The starting design is an antibody Fv set against the helices of the HTH CENPB-type domain of chaetoglobosin A biosynthesis cluster protein C, from Chaetomium globosum.

The target sequence: DLPANSRKLTDLEERTIVQYILELDARAFPPRLRGVEDMANHLLRERDAPPVGKLWAHNFVKRQPQLRTR

The starting design: VH: QVQLVESGGGVVRPGRSLRLSCAASGFTFSLFAMNWVRQAPGKGLEWVAYIFPFGYIIYYRDSVKGRFTISRDDSKNTLYLQMNSLRTEDTAVYYCARRNIEDVDESVVQIGFDVWGLGTTVTVSS VL: DIVMTQSPLSLSVTPGEPASISCRSSQSLLNSYGNNRLDWYLQKPGHSPQLLIYLASYRASGVPDRFSGSGSGTEYTLKISRVEAEDVGVYYCMQSTQSPYTFGQGTKLEIK

Backbone model:
């Protein structure tokens, strides 16, 4: 059995994406969910890992405290 | 061991070009914003430019804008500064610096420059 | 650009005595997320700068607890509770709330 709750990205990778979204938002260019997905897949490609699933970006944004209050 | 090593400095005449490199090791380079900071002889620190992860957020101090280009190659763990149309006032030691990310009070924030290289010296004189 | 003004520009301290360095900004350093993005750096003679304090008051890893930072808005202070010989060098504040990032002029700390 595969772990049902295994995360695709490390904590540091997730922090990097959160910080980048906040920097874009502060510049009035908040990314779309496809942009969030593209950032994750960029980092995964750097370490030869498979891409995230199609709901990943939605769920990521939803579970991030700093992104929910915006 | 976390380390940054700059290279590419030298002595050149005004109007010429130099390319600085900063080799990173001991950390996942692609995840961090990177900066160039310079220090003219006997003077204080002066921030020059930054480049964020993913490579799209870039900023320059006004005095180098249009002449300097910051870039990164994450596959080589290397930061670059292409310096064109050099002027005598660009004479300085050039440091590369990593800007770290931390969780502070349950918020992800960029913090200070927690890793610095030893610097590379650029001298622009006629 | 945000101008960072340090005072004093030089100070001479007897070992074991406290030291205090102030940094004033021409605009508030509080960003839209509630962070005062003010750092303190030490550059020891012949060395690269090293981070001491970030976000006005947080000590960087490995920095002794005799160093503390405080302040908000436009006024910031670095304190050294008991100065040691290894603390000599030039201290810089830097803001990163607004691009371009800017440093103060530096404060040279010497031992009497």
């Amino acid at each position: 059995d595969l772990p049902a709750n295994s995360r695709k990205l490390t904590d540091l990778e997730e922090r990097t994406i959160v910080q980048y979204i906040l920097e874009l938002d502060a510049r009035a260019f908040p990314p779309r969910l496809r942009g969030v997905e593209d950032m994750a897949n960029h980092l995964l490609r750097e370490r030869d890992a498979p891409p995230v699933g199609k709901l990943w970006a939605h769920n990521f944004v939803k579970r991030q405290p700093q992104l929910r209050t915006r | 061991q976390v380390q940054l090593v700059e290279s590419g400095g030298g002595v050149v005449r005004p109007g010429r070009s130099l390319r600085l490199s900063c080799a990173a090791s001991g950390f996942t380079f692609s995840l961090f914003a990177m900066n160039w900071v310079r220090q003219a002889p006997g003077k204080g620190l002066e921030w020059v430019a930054y480049i964020f992860p993913f490579g799209y957020i870039i900023y320059y101090r006004d005095s180098v804008k249009g002449r300097f280009t910051i870039s990164r190659d994450d596959s080589k763990n290397t930061l670059y500064l292409q310096m064109n149309s050099l002027r005598t006032e660009d004479t300085a030691v050039y440091y590369c610096a990593r800007r770290n990310i931390e969780d502070v009070d349950e918020s992800v924030v960029q913090i200070g420059f927690d890793v610095w290289g030893l610097g590379t010296t650029v001298t622009v004189s006629s | 650009d945000i101008v960072m003004t340090q005072s004093p520009l030089s100070l001479s301290v007897t070992p074991g005595e406290p030291a205090s360095i102030s940094c004033r900004s021409s605009q508030s350093l509080l960003n839209s997320y509630g962070n005062n993005r003010l750092d303190w750096y030490l550059q020891k003679p012949g060395h690269s700068p090293q981070l001491l304090i970030y976000l006005a008051s947080y000590r960087a890893s490995g920095v002794p607890d005799r160093f503390s930072g405080s302040g908000s808005g436009t006024e910031y202070t670095l304190k050294i509770s008991r100065v040691e010989a290894e603390d000599v060098g030039v201290y810089y504040c830097m803001q990163s709330t607004q691009s371009p990032y800017t440093f103060g002029q530096g404060t040279k700390l010497e031992i009497k």

Every structure here is predicted, and the effect of each substitution is inferred from a model, not measured. Binder residues carry H: or L: for the heavy or light chain, target residues have no prefix, and numbering is sequential along each chain.

In CDR-H1, H:L31 and H:F32 lie against L12. In CDR-H2, H:F52, H:F54 and H:I57 gather around Y20, while H:Y50 hydrogen-bonds to R27. CDR-H3 runs across R15, Q19 and Q66, and the light chain reaches L22 through L:Y33. This design is our template until a mutant outperforms it.

What should we expect from H:S30->Y + H:F54->V? The serine has no stable partner, while the phenylalanine lies against Y20, M39, H42 and L43. The pair is predicted to be tolerated, and the template stays. H:Y30 hydrogen-bonds to E13 and rests on L43 and E46, but H:V54 keeps only M39 and H42, and H:Y50 releases R27. A gain at one position may offset a loss at the other.

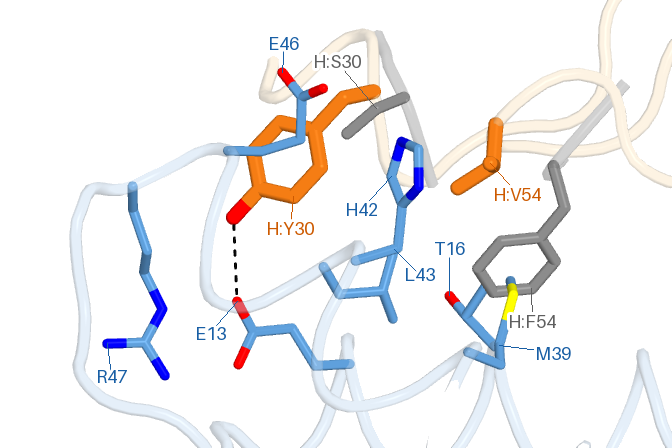
H:S30->Y + H:F54->V near E13, M39, H42, L43 and E46, with old side chains gray, new ones orange and target residues blue. Here and below, any dashes link polar atoms that lie close in one sampled model; the text goes by what most predictions agree on, which may be fewer bonds.

How does CDR-H3 take H:I101->V + H:D103->T + H:S107->L? The isoleucine touches R15 and T16, the aspartate forms a salt bridge with R15, and the serine meets Q66. Predicted binding is about the same, so nothing is carried forward. H:T103 only grazes R15, but H:V101 bonds to it through the backbone and touches Q19, perhaps making up for the lost bridge. H:L107 still meets Q66.

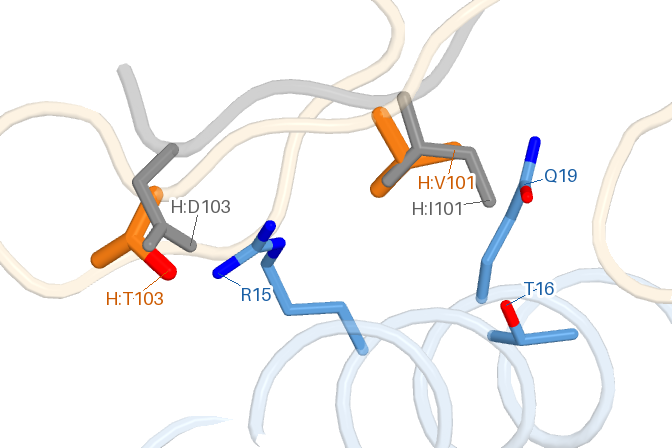
H:I101->V + H:D103->T beside R15, T16 and Q19.

What about H:P53->V + H:Q110->H, where the CDR-H2 proline rests on T16 and the CDR-H3 glutamine on Q19? This mutant is far less likely to bind, by the model, and is dropped. It cannot be placed reliably, so no contacts explain the result. The proline may shape its loop, or the glutamine may suit Q19 better than a ring does.

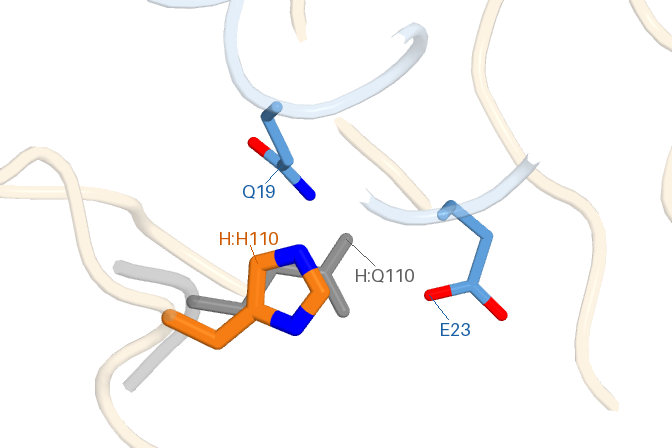
H:Q110->H with Q19 and E23.

Suppose we make H:L31->S + H:F54->L: what follows? The leucine touches L12, E13, T16 and L43, with a backbone hydrogen bond to T16, and the phenylalanine covers the adjoining patch. The pair is expected to hurt, and the template stands. The binder shifts, the backbone of H:S31 bonds to Q19, H:L54 merely brushes Y20 and L43, and H:F32 leaves L12. Shrinking both hydrophobic side chains probably loosens an anchor.

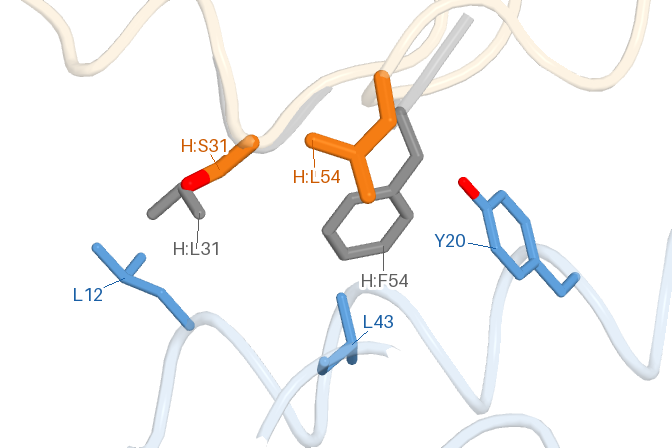
H:L31->S + H:F54->L near L12, Y20 and L43, with the old binder laid onto the new pose.

Where does H:I101->V + H:S107->E + H:V109->A leave us? These CDR-H3 residues touch, in turn, R15 and T16, then Q66, then Q19 faintly. The substitutions are predicted to be tolerated, without displacing the template. H:V101 again makes a backbone bond to R15, H:E107 lies on Q66, and H:A109 skims Q19. Position 107 seems permissive, since serine, leucine and glutamate all keep the same contact.

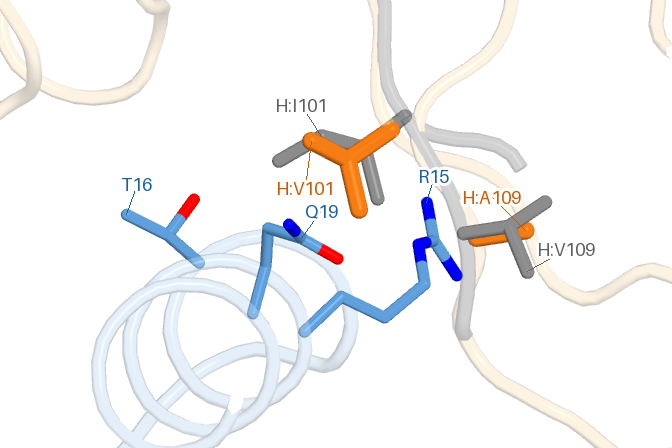
H:I101->V + H:V109->A alongside R15, T16 and Q19.

And H:V108->T + H:Q110->P, in the same loop? The valine sits among R15, V18 and Q66, with a backbone bond to Q66, and the glutamine touches Q19. Predicted binding is weaker, so neither is kept. H:T108 adds hydrogen bonds to Q19 and Q66 but leaves V18, while H:P110 still touches Q19. Extra hydrogen bonds guarantee nothing, and proline's restricted backbone may cost more than they return.

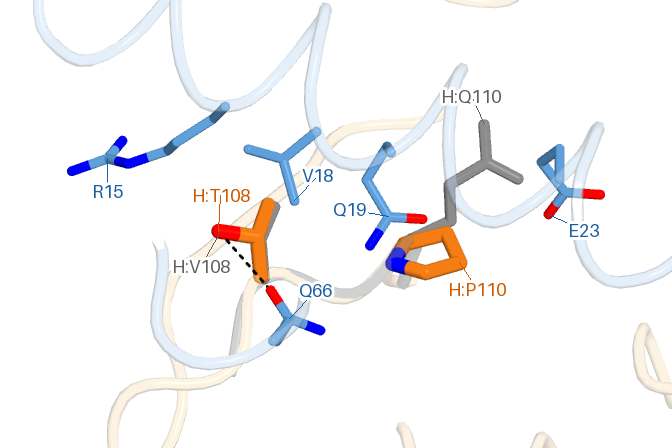
H:V108->T + H:Q110->P among R15, V18, Q19 and Q66.

What happens with H:F54->L + L:Y33->L? The phenylalanine spans the patch from Y20 to L43, and the CDR-L1 tyrosine leans on L22 and hydrogen-bonds to its backbone. The mutant is a poorer predicted binder and is set aside. H:L54 misses L43, and L:L33 gives up L22 for a glancing contact with Q66. Leucine has neither ring nor hydroxyl, and either site could account for the decline.

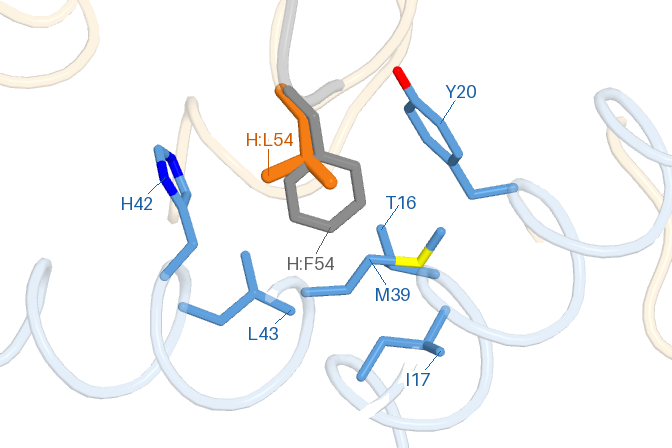
H:F54->L facing Y20, M39, H42 and L43.

How would you judge H:F52->Y + H:Y59->D in CDR-H2? The phenylalanine contacts Y20 and E23, whereas the tyrosine has no lasting target contact. The pair is predicted to be advantageous and enters the template. H:Y52 keeps both contacts and adds a hydrogen bond to E23, and framework residue H:D74 now reaches H42 and E46. H:D59 finds no steady partner. The added hydroxyl is a plausible cause, though neither substitution is tested alone.

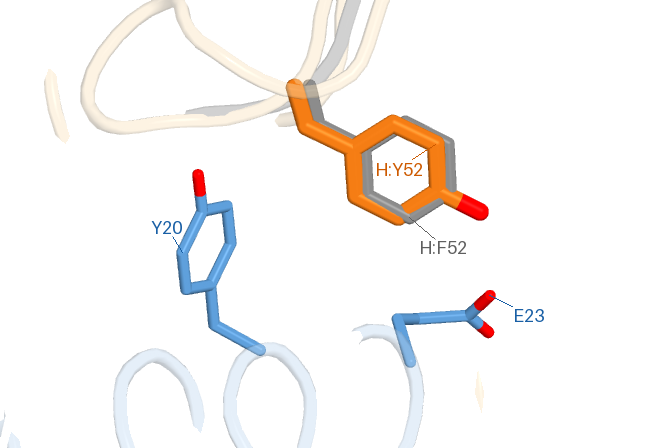
H:F52->Y next to Y20 and E23.

What do you make of H:Y56->K + H:E102->D? The CDR-H2 tyrosine only brushes Y20, and the CDR-H3 glutamate makes no consistent contact. Predicted binding is slightly stronger, and both are carried forward. The new residues are just as uninvolved as the old. The only gain is H:V108 against Q66, a contact already seen in the starting design, so the interface offers little explanation.

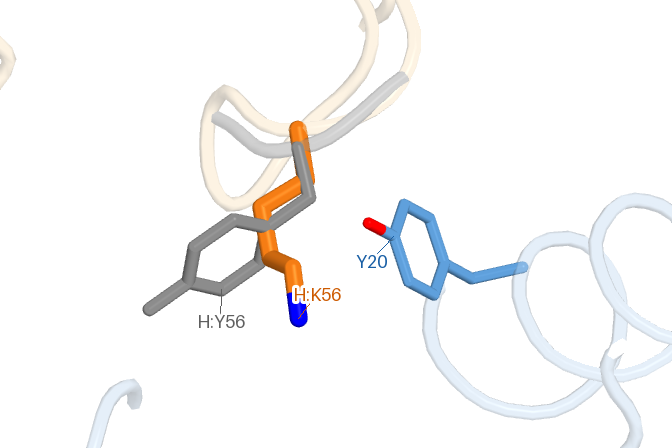
H:Y56->K beside Y20.

What comes of H:F54->V + H:D103->T + H:V108->T? In the template, these residues supply the ring on the Y20 patch, the salt bridge to R15, and the contacts with R15, V18 and Q66. The combination is predicted to be severely damaging and is discarded. The binder moves: H:V54 loses Y20, H:T103 touches R15 without a bridge, H:T108 has no stable contact, and CDR-H1 loses part of its hold. Changes tolerated in other mutants may be too much when several anchors weaken together.

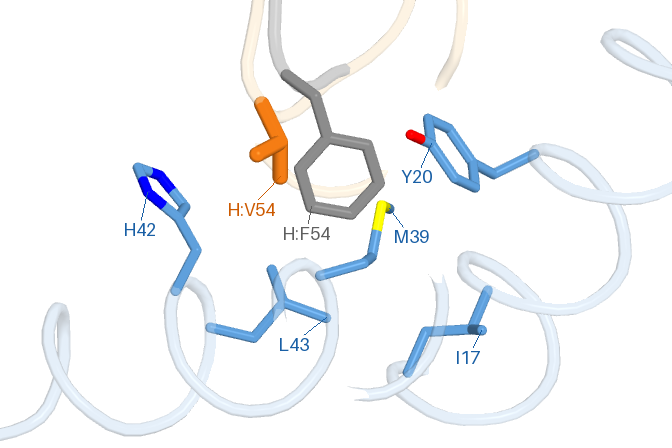
H:F54->V with Y20, M39, H42 and L43.

Which way does H:S30->Y + H:V108->T + L:S99->I go? H:S30 grazes L43, the valine sits among R15, V18 and Q66, and the CDR-L3 serine has no regular partner. The mutant is more likely to bind, by the model, and becomes the template. H:Y30 again bonds to E13 and covers L43 and E46, this time with H:F54 intact. H:T108 trades V18 for a side-chain hydrogen bond to Q66, L:I99 stays unengaged, and H:D59 gains a salt bridge to R27. The tyrosine's reach and the new polar contacts may all contribute, but we cannot divide the credit.

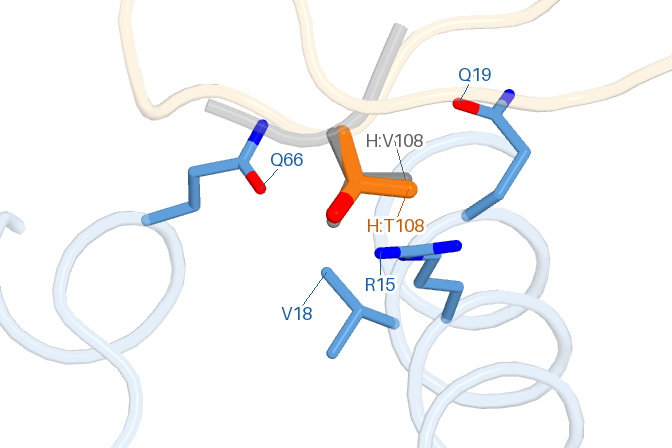
H:V108->T amid R15, V18, Q19 and Q66.

How does this template respond to H:S107->L + H:Q110->P, replacing residues that touch Q66 and Q19 respectively? The pair is expected to hurt and is not adopted. H:L107 keeps Q66, H:P110 scarcely reaches Q19, and H:Y30 loses its bond to E13, although L:R37 gains a salt bridge to E23. Leucine at 107 appears in a tolerated mutant, whereas both mutants with this proline decline, so suspicion falls on the proline.

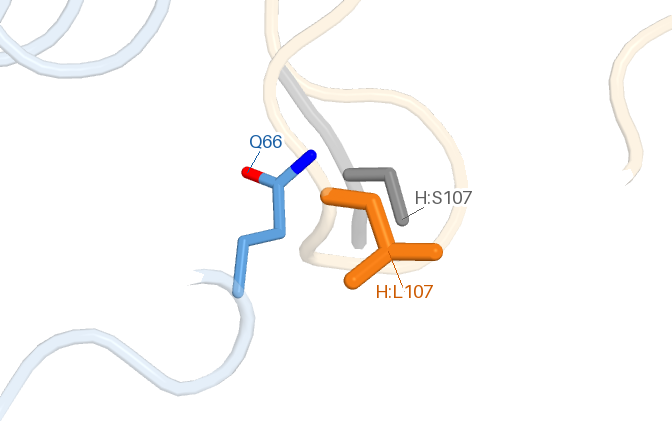
H:S107->L next to Q66.

What would H:Y30->R + H:I101->V do? The tyrosine engages E13, L43 and E46, and the isoleucine now touches L12, R15, T16 and Q19. Predicted binding is much weaker, and the template holds. H:R30 forms a salt bridge with E13 and keeps L43 and E46, but brings its positive charge close to R47. H:V101 loses L12 and T16, and H:Y52 loses its bond to E23. Repulsion may combine with thinner packing, though the valine is tolerated in earlier mutants.

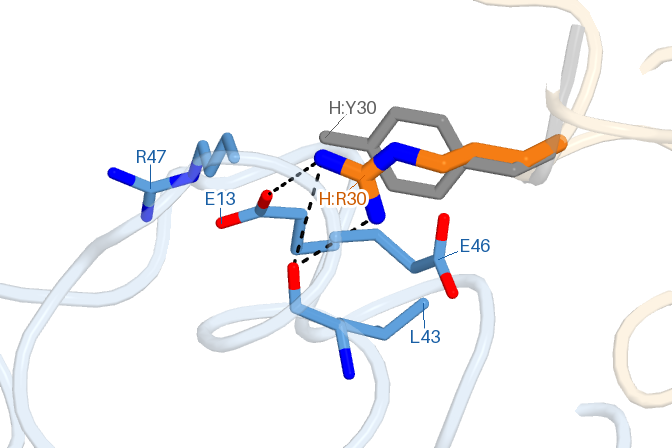
H:Y30->R near E13, L43, E46 and R47.

What if the pairing is H:Y30->R + H:D103->T, replacing that same tyrosine and the aspartate bridged to R15? This is a poorer predicted binder than the template, which again stays. H:R30 bridges to both E13 and E46 yet remains near R47, and H:T103 hardly touches R15. Since H:T103 also occurs in a tolerated mutant, the arginine is the likelier liability, though the lost bridge may add to it.

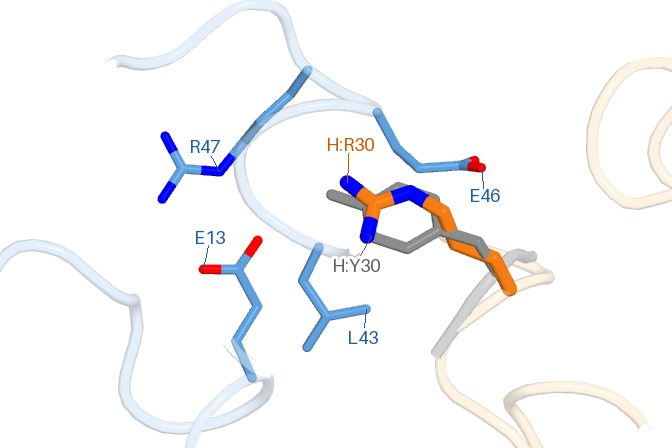
H:Y30->R in this mutant, with E13, L43, E46 and R47.

How does H:T108->L + L:Y33->V fare? The threonine touches R15 and bonds to Q66 through backbone and side chain, while the tyrosine bonds to D25 and the backbone of L22. The mutant is far less likely to bind, by the model, and is rejected. H:L108 lies on R15 and V18 without bonding to Q66, and L:V33 has no steady contact. Purely hydrocarbon side chains cannot replace hydroxyl hydrogen bonds, which probably matters at one or both sites.

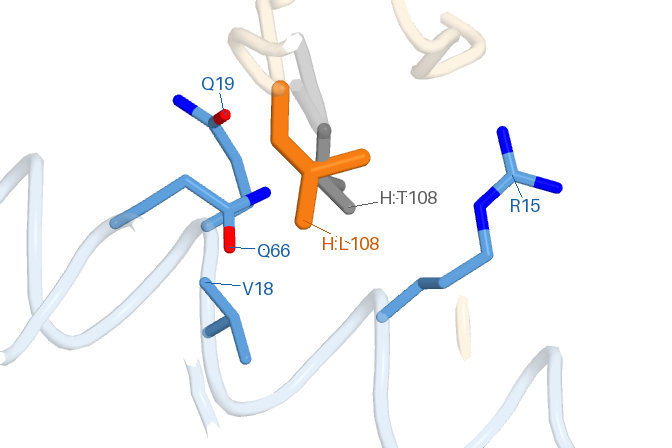
H:T108->L among R15, V18, Q19 and Q66.

The best design therefore carries H:S30->Y + H:F52->Y + H:Y56->K + H:Y59->D + H:E102->D + H:V108->T + L:S99->I. It is a far better predicted binder than the starting design, and its interface is modelled with confidence.

Its sequence: VH: QVQLVESGGGVVRPGRSLRLSCAASGFTFYLFAMNWVRQAPGKGLEWVAYIYPFGKIIDYRDSVKGRFTISRDDSKNTLYLQMNSLRTEDTAVYYCARRNIDDVDESTVQIGFDVWGLGTTVTVSS VL: DIVMTQSPLSLSVTPGEPASISCRSSQSLLNSYGNNRLDWYLQKPGHSPQLLIYLASYRASGVPDRFSGSGSGTEYTLKISRVEAEDVGVYYCMQSTQIPYTFGQGTKLEIK

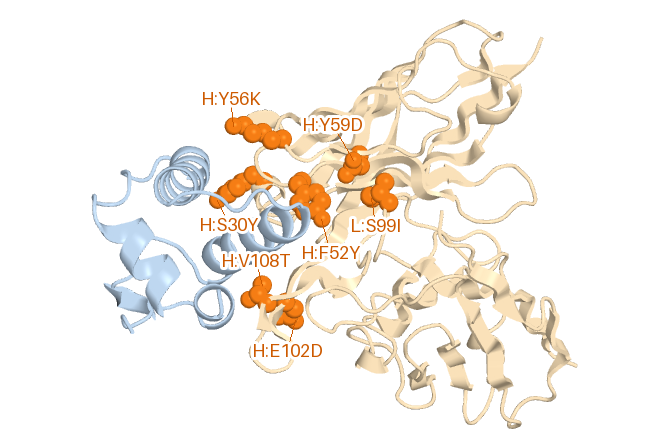
The whole final complex, with the target pale blue, the binder pale orange and side chains that differ from the start as orange spheres.

So what does this target want? Bearing in mind that every substitution comes with others, the predictions favor large hydrophobic side chains across the helical face: leucine at H:31 by L12 and T16, phenylalanine at H:54 on Y20, M39, H42 and L43, and probably isoleucine at H:101. Around these, they favor side chains that both pack and hydrogen-bond: tyrosine at H:30 for E13, at H:52 for E23 and at L:33 for L22 and D25, and threonine at H:108 for Q66 when the other anchors are intact. Aspartates at H:59 and H:103 complement R27 and R15, though the latter can sometimes be spared, and H:107 accepts varied chemistry. The predictions argue against arginine at H:30 near R47, aliphatic replacements for L:Y33, disturbing H:P53 or H:Q110, and shrinking several anchoring side chains at once.